# Nanobody substitutions against a BON domain protein

The target is a BON domain-containing protein from Pseudomonadota.

Target sequence: MRKIKVAATAAILTTSTLVMAASQGMSPHSSVLEQCASALTTMDIQARLWMANEIPAHRISVTTNGRVVTLAGEVSSKTAQDKAIRIATLARDVDRVIDNLQVTSL

Starting nanobody, numbered sequentially along the chain: QVQLVESGGGLVQAGGSLRLSCAASRSISDILVMGWYRQAPGKQRELVADIYSSGSTDYADSVKGRFTIARDNAKNTAYLQMNSLKPEDTAVYYCNAIRLSYPSKELWGQGTQVTVSS

The two are predicted to dock like this:
Amino acid sequence: MRKIKVAATAAILTTSTLVMAASQGMSPHSSVLEQCASALTTMDIQARLWMANEIPAHRISVTTNGRVVTLAGEVSSKTAQDKAIRIATLARDVDRVIDNLQVTSL
Amino acid sequence: QVQLVESGGGLVQAGGSLRLSCAASRSISDILVMGWYRQAPGKQRELVADIYSSGSTDYADSVKGRFTIARDNAKNTAYLQMNSLKPEDTAVYYCNAIRLSYPSKELWGQGTQVTVSS
Repeated sequence: MRKIKVAATAAILTTSTLVMAASQGMSPHSSVLEQCASALTTMDIQARLWMANEIPAHRISVTTNGRVVTLAGEVSSKTAQDKAIRIATLARDVDRVIDNLQVTSL
Repeated sequence: QVQLVESGGGLVQAGGSLRLSCAASRSISDILVMGWYRQAPGKQRELVADIYSSGSTDYADSVKGRFTIARDNAKNTAYLQMNSLKPEDTAVYYCNAIRLSYPSKELWGQGTQVTVSS
């Protein structure tokens, strides 16, 4: 079950990225560039979250609109919350991070 | 422009102690994390210690138990107490701060030399 969840999470992230790119390809060409940039920013942050120690990346959703990133979901500690915010803050092409994370006992 | 002002470096014998200070030159209300990085000659800059506005801390394995970081949020100042210093701790120590909002999200100090003689 855990292996299936990890594979499904990775497949969902990959599928969501492809769907966003295809969807953005139907828009005016300047809007397409913005949508592609947002998808790349989301992918970069998601990948960094998965690589970070002690962050439950599978429980965090990343949404990018323009240069604003929203983090939502649950984390196991304030330390994990702080580290996730730092990762998003330092990502390329990010001006602002909105923190909607909840700290819960895991 | 906002600058990080570092102090407290110098020469010390192995086993000795130093305390580094880092303060923002102007008040900044949105600092997420302050910390210290170090760079020895011929090596890459590495994290030493971080402290978040929440009080959360993170330390490099090589300094755990010997170094302590503290933060005064009202003064936007971080302090690094370095105890039981070893020659391997010799490096330029850089203060770093990360803000939640722009323009300048990441701030770096000019660096202060710490030299531990054996």

All structures here, and all verdicts on whether binding rises, falls or holds steady, are computed rather than measured.

## Candidate 1

The starting nanobody, the first running best, receives S54Q, I98R and E106W. Its Ser54 (CDR2) touches target Lys78 and hydrogen-bonds to target Asp82. In CDR3, Ile98 rests against target Arg86 and Leu90, while Glu106 grazes that leucine. Do these substitutions favour predicted binding or disfavour it?

Result: They strongly disfavour it, and no reliable pose emerges. Arg98 may repel target Arg86, but the other substitutions add bulk and could share the blame.

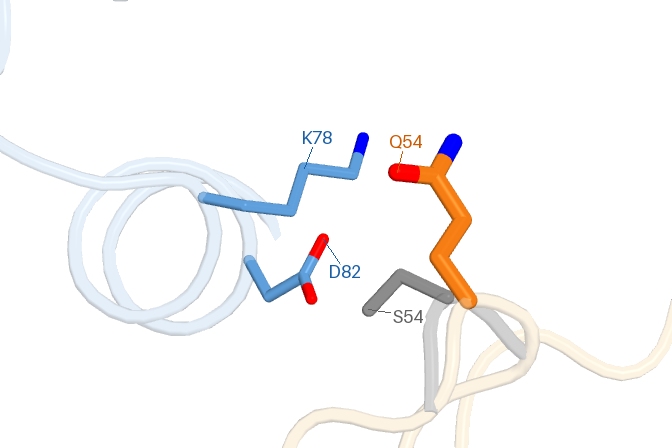
S54Q near target Lys78 and Asp82, overlaid on the earlier pose, with the old side chain gray, the new one orange and target residues blue. Only one of the repeated predictions is pictured each time, with dashes for its possible hydrogen bonds; the description keeps to bonds found in a majority of the models.

## Candidate 2

D50Y replaces the CDR2 aspartate that forms a salt bridge with target Arg86. K105M replaces a CDR3 lysine that contacts target Thr89 and hydrogen-bonds to the backbone of Thr89 and Val94. Going by the prediction, would you regret ordering this candidate?

Result: Probably; predicted binding is far worse, and the nanobody's placement is uncertain. Both substitutions remove charged groups that plausibly anchor it.

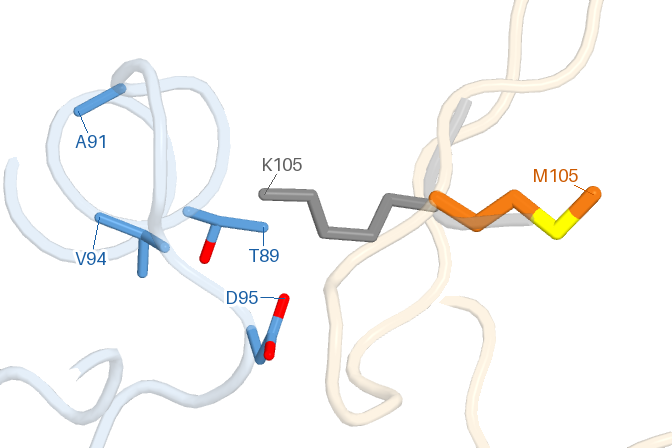
K105M near target Thr89, Val94 and Asp95, overlaid on the earlier pose.

## Candidate 3

Y52R, S54E and S56Q all alter CDR2. Tyr52 lies against target Asp82 and Arg86, hydrogen-bonding to the latter, and both serines hydrogen-bond to Asp82. How does this variant stack up against the running best on predicted binding?

Result: Far behind it, without a dependable pose. Like charges may be responsible, with Arg52 near target Arg86 and Glu54 near target Asp82, though no substitution is isolated.

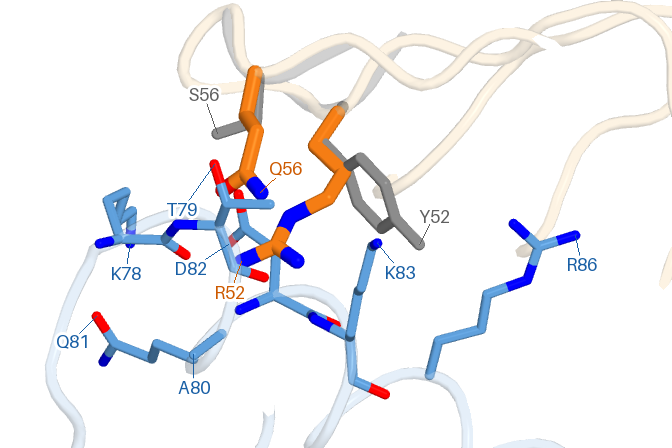
Y52R and S56Q overlaid on the earlier pose, near target Lys78, Asp82, Lys83 and Arg86.

## Candidate 4

L32H changes a CDR1 leucine that touches target Ile85 and Arg86. D50E and Y52F change the CDR2 residues that salt-bridge and hydrogen-bond, respectively, to Arg86. Is this set expected to help binding or hinder it?

Result: Neither, it seems, so the running best stands. His32 keeps the leucine's contacts and adds a hydrogen bond to the target's Asp82 backbone, and Glu50 preserves the salt bridge. Phe52 touches target Asp82 and Lys83, but both it and framework Tyr37 lose their hydrogen bonds to Arg86. Gains and losses may cancel.

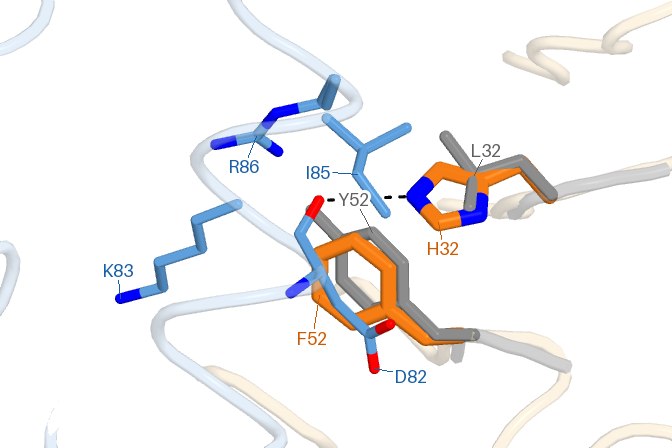
L32H and Y52F with target Asp82, Lys83, Ile85 and Arg86.

## Candidate 5

Y52F alone removes the hydroxyl from the CDR2 tyrosine that touches target Asp82 and hydrogen-bonds to target Arg86. Would the prediction make you regret ordering it?

Result: Probably; computed binding gets worse, and the pose becomes uncertain. The hydroxyl seems to matter when nothing else changes, suggesting that Candidate 4's other substitutions compensate for its loss.

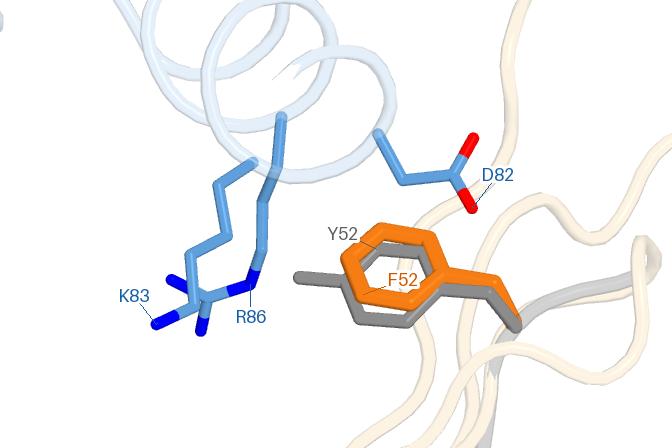
Y52F with target Asp82, Lys83 and Arg86.

## Candidate 6

V33N puts a polar amide in place of the CDR1 valine resting against target Arg86. Where does its modelled binding stand relative to the running best?

Result: Behind it, with no trustworthy placement. An amide is costly to bury and may find no suitable partner here.

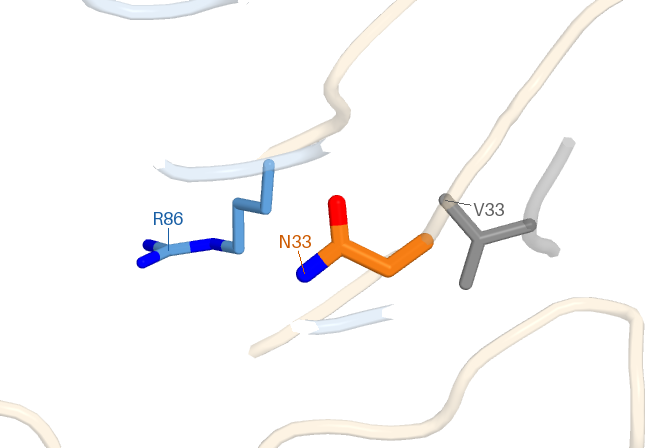
V33N beside target Arg86.

## Candidate 7

L32E introduces an acid where the CDR1 leucine contacts target Ile85 and Arg86. Does the prediction favour or disfavour it?

Result: It strongly disfavours it, leaving the binding mode unresolved. Despite the nearby arginine, glutamate would probably face nonpolar Ile85 and acidic Asp82 on the target, surroundings that a neutral leucine or histidine could better tolerate.

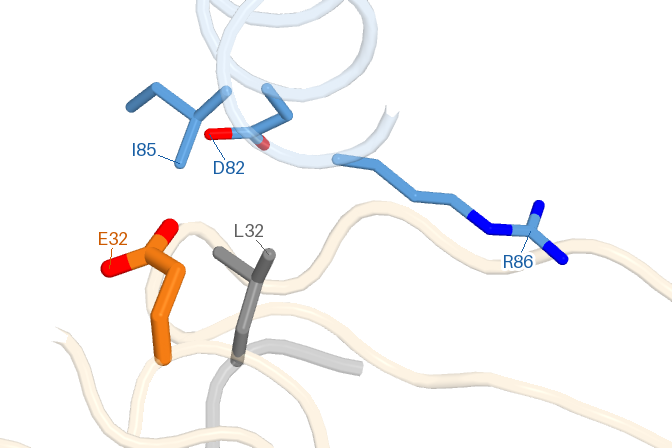
L32E with target Asp82, Ile85 and Arg86.

## Candidate 8

V33P and D50G replace the nanobody valine touching target Arg86 and the aspartate paired with it. Y102L replaces a CDR3 tyrosine lying against target Asp95. On predicted binding, is this an order you would regret?

Result: Probably; the prediction is far worse and offers no firm pose. Losing the salt bridge is one plausible cause, and proline and glycine may also disturb the nanobody's backbone.

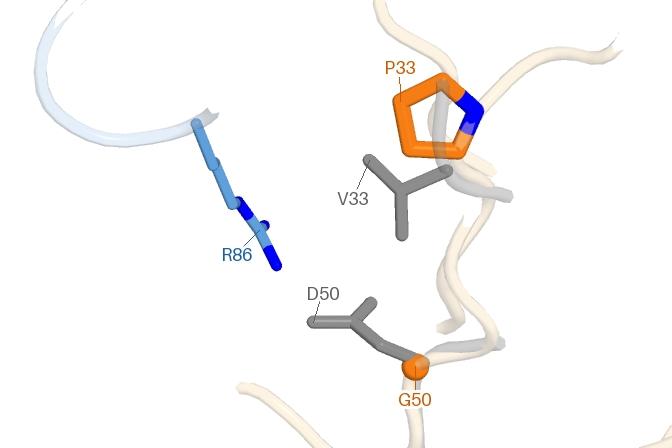
V33P and D50G around target Arg86, overlaid on the earlier pose.

## Candidate 9

Y52E and I98E place acids on either side of target Arg86, where CDR2 Tyr52 supplies a ring and a hydrogen bond and CDR3 Ile98 also reaches target Leu90. How does predicted binding compare with the running best?

Result: It falls far behind, and no convincing complex forms. Extra negative charge may be poor compensation for lost packing, especially beside target Asp82 and Leu90.

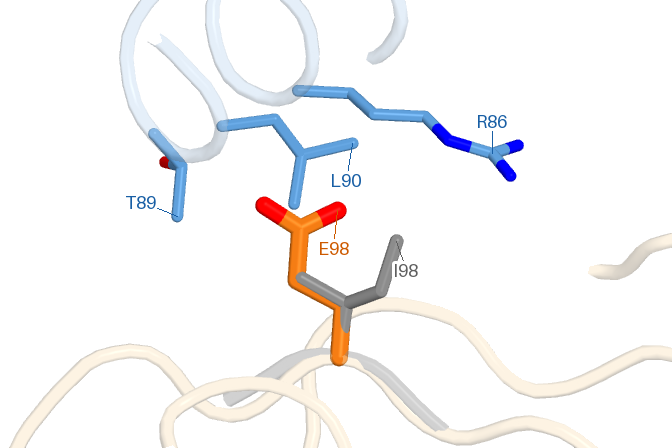
I98E near target Arg86, Thr89 and Leu90, overlaid on the earlier pose.

## Candidate 10

D50Y, now alone, swaps the CDR2 salt-bridge partner of target Arg86 for an aromatic residue. Does it favour or disfavour computed binding?

Result: It strongly disfavours it, and the pose is unreliable. This substitution would suffice to explain Candidate 2. Since glutamate is tolerated in Candidate 4, position 50 probably needs negative charge, although tyrosine's bulk may also hurt.

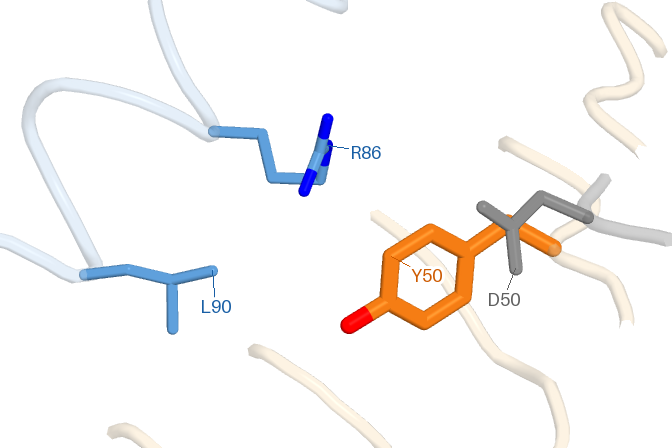
D50Y with target Arg86 and Leu90.

## Candidate 11

S54E and S56A replace the CDR2 serines that hydrogen-bond to target Asp82, and I98E replaces the isoleucine against target Arg86 and Leu90. Would you expect to regret this order?

Result: Probably; modelled binding drops sharply, with no settled placement. Neither new CDR2 side chain normally donates a hydrogen bond, and Glu98 likely suits the leucine poorly. Their separate effects are unknown.

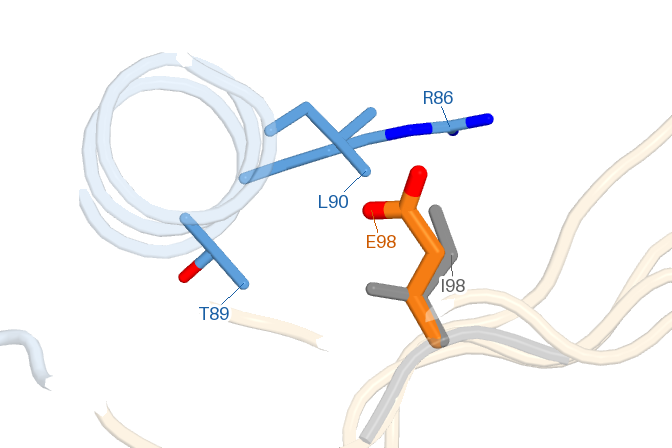
I98E overlaid on the earlier pose beside target Arg86, Thr89 and Leu90.

## Candidate 12

L32H, Y52F and I98V alter a residue in each CDR. All of the old residues touch target Arg86; Leu32 also meets target Ile85, Tyr52 meets Asp82, and Ile98 meets Leu90. How does this variant stack up on predicted binding?

Result: Ahead of the running best, which it replaces. His32 hydrogen-bonds to the target's Asp82 backbone, Phe52 lies against target Asp82, Lys83 and Arg86, and Val98 meets target Thr89 and Leu90. In CDR3, Leu100 gains contact with target Ile85 and Ser104 bonds to the target's Asp95 backbone, while Lys105 loses its earlier backbone bonds.

Unlike Candidate 4, this design keeps Asp50 and shortens residue 98. Either difference could explain the gain.

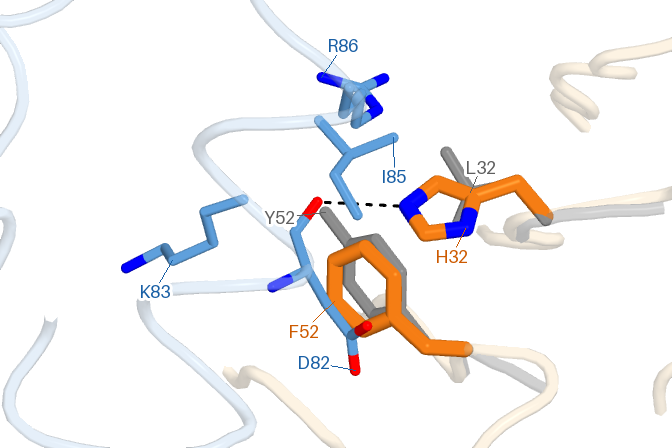
L32H and Y52F beside target Asp82, Lys83, Ile85 and Arg86.

## Candidate 13

R99V and L100P are added to Candidate 12. In CDR3, Arg99 only brushes target Thr89, while Leu100 contacts target Ile85 and Thr89. Do they favour or disfavour predicted binding?

Result: They favour it, and both are carried forward. Val99 makes no lasting target contact, and Pro100 touches Thr89. Nanobody Val98 shifts from Thr89 to Arg86, and the Thr57 backbone bonds to target Thr79. However, Tyr102 and Ser104 lose contacts with target Asp95, and nanobody Asp58 approaches like-charged target Glu54. These trades do not clearly explain the gain; the pair may stabilise the loop's shape.

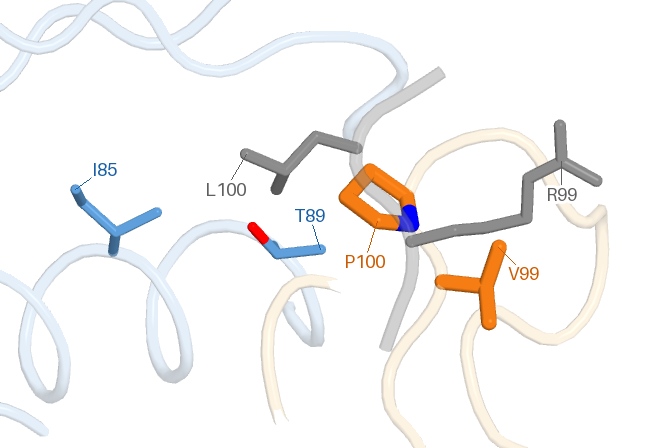
L100P and R99V with target Ile85 and Thr89.

## Candidate 14

S54D is made in Candidate 13, where the CDR2 serine touches target Lys78 and hydrogen-bonds to target Asp82. Judging by computed binding, would ordering it be a regret?

Result: Probably; the prediction is much worse, with no credible pose. Repulsion from Asp82 and loss of the hydroxyl likely outweigh any attraction to Lys78. The glutamate and glutamine candidates also give up that small donor.

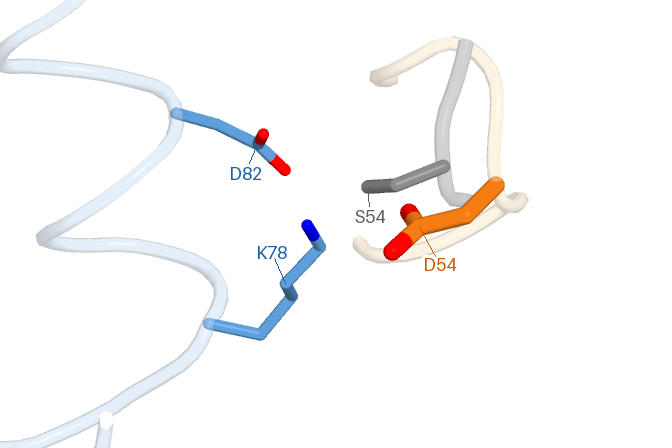
S54D near target Lys78 and Asp82, overlaid on the earlier pose.

## Candidate 15

V98A and K105R modify CDR3 of Candidate 13. Val98 contacts target Arg86 and Leu90, while Lys105 touches target Thr89 and bonds to the Val94 backbone. Where does this variant stand on predicted binding?

Result: Far behind the running best. Arg105 bonds to the target backbone at Thr89 and Val94 and reaches Asp95. But Ala98 retains only Leu90, Phe52 loses target Arg86, and Thr57 loses its bond to target Thr79. Looser packing around Arg86 may outweigh the added contacts, though neither substitution is tested alone.

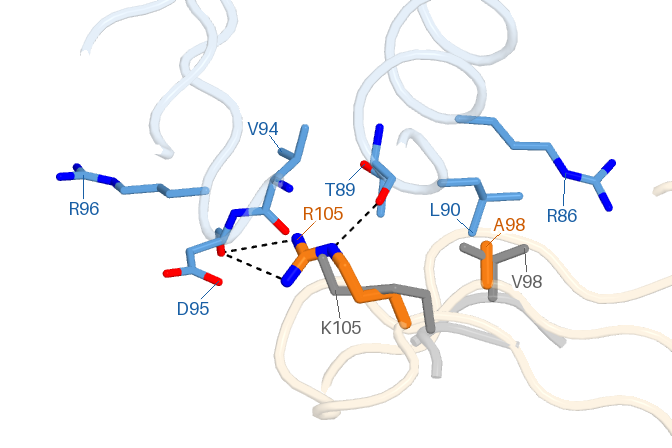
K105R and V98A with target Arg86, Thr89, Leu90, Val94 and Asp95.

## Candidate 16

V33A, made in Candidate 13, shortens the CDR1 valine resting against target Arg86. Does the prediction favour or disfavour it?

Result: It favours it, making this the running best. Ala33 only grazes Arg86, and Lys105 loses its bond to the target's Val94 backbone, so the contacts do not explain the improvement. Given the asparagine result, a small nonpolar side chain may best leave room for the arginine.

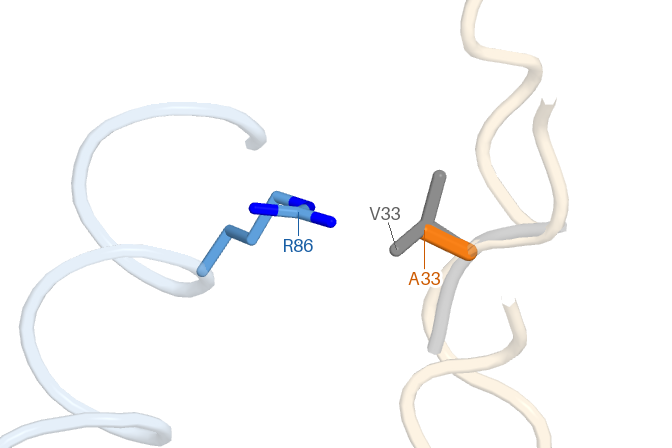
V33A beside target Arg86.

## Candidate 17

S56Y and K105L are made in Candidate 16. CDR2 Ser56 touches target Lys78 and Thr79 and hydrogen-bonds to Asp82. CDR3 Lys105 contacts target Thr89 and Asp95, bonding to the latter's backbone. Would the prediction leave you regretting this order?

Result: Probably; expected binding is far worse, and the pose is doubtful. Tyrosine may crowd the target helix, and leucine cannot replace lysine's hydrogen bonding. Either could be responsible.

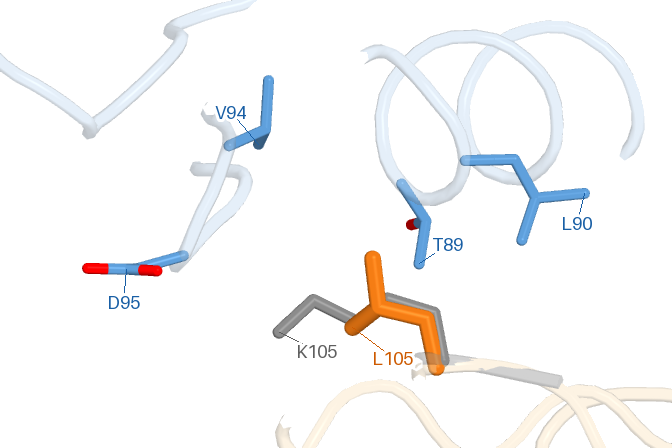
K105L near target Thr89, Leu90, Val94 and Asp95, overlaid on the earlier pose.

## The overall best

Candidate 16 carries L32H, V33A, Y52F, I98V, R99V and L100P. Its predicted binding is far better than the starting nanobody's, and its interface is modelled with confidence.

Final sequence: QVQLVESGGGLVQAGGSLRLSCAASRSISDIHAMGWYRQAPGKQRELVADIFSSGSTDYADSVKGRFTIARDNAKNTAYLQMNSLKPEDTAVYYCNAVVPSYPSKELWGQGTQVTVSS

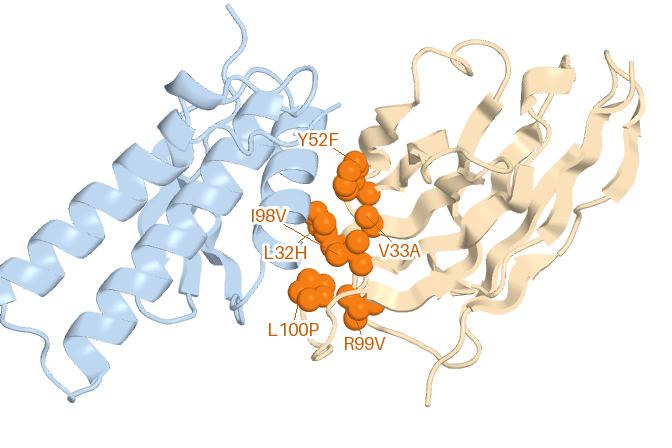
The final complex, with the target pale blue, the nanobody pale orange and side chains that differ from the start as orange spheres.

## What this target wants

The predictions favour a binder centred on target Arg86, within the helical stretch from Lys78 to Leu90. Nanobody Asp50 supplies the salt bridge, Tyr37 and Asn96 add hydrogen bonds, and His32, Phe52 and Val98 surround it. Small Ala33 is preferred beside it, while Phe52 is favoured only in combination with other substitutions.

Target Asp82 appears to suit small donors, Ser54 and Ser56, with His32 bonding to its backbone. Target Lys83 pairs with nanobody Asp58. Further along, Val98 and Glu106 contact target Leu90, Pro100 meets Thr89, and Lys105 reaches the loop at Asp95.

The predictions argue against removing the acid at nanobody position 50, adding acids at 32 or 54, or placing asparagine at 33. With less certainty, because these come only in combinations, they also disfavour charge at 52 or 98, alanine at 98, replacing Ser56 and making 105 nonpolar.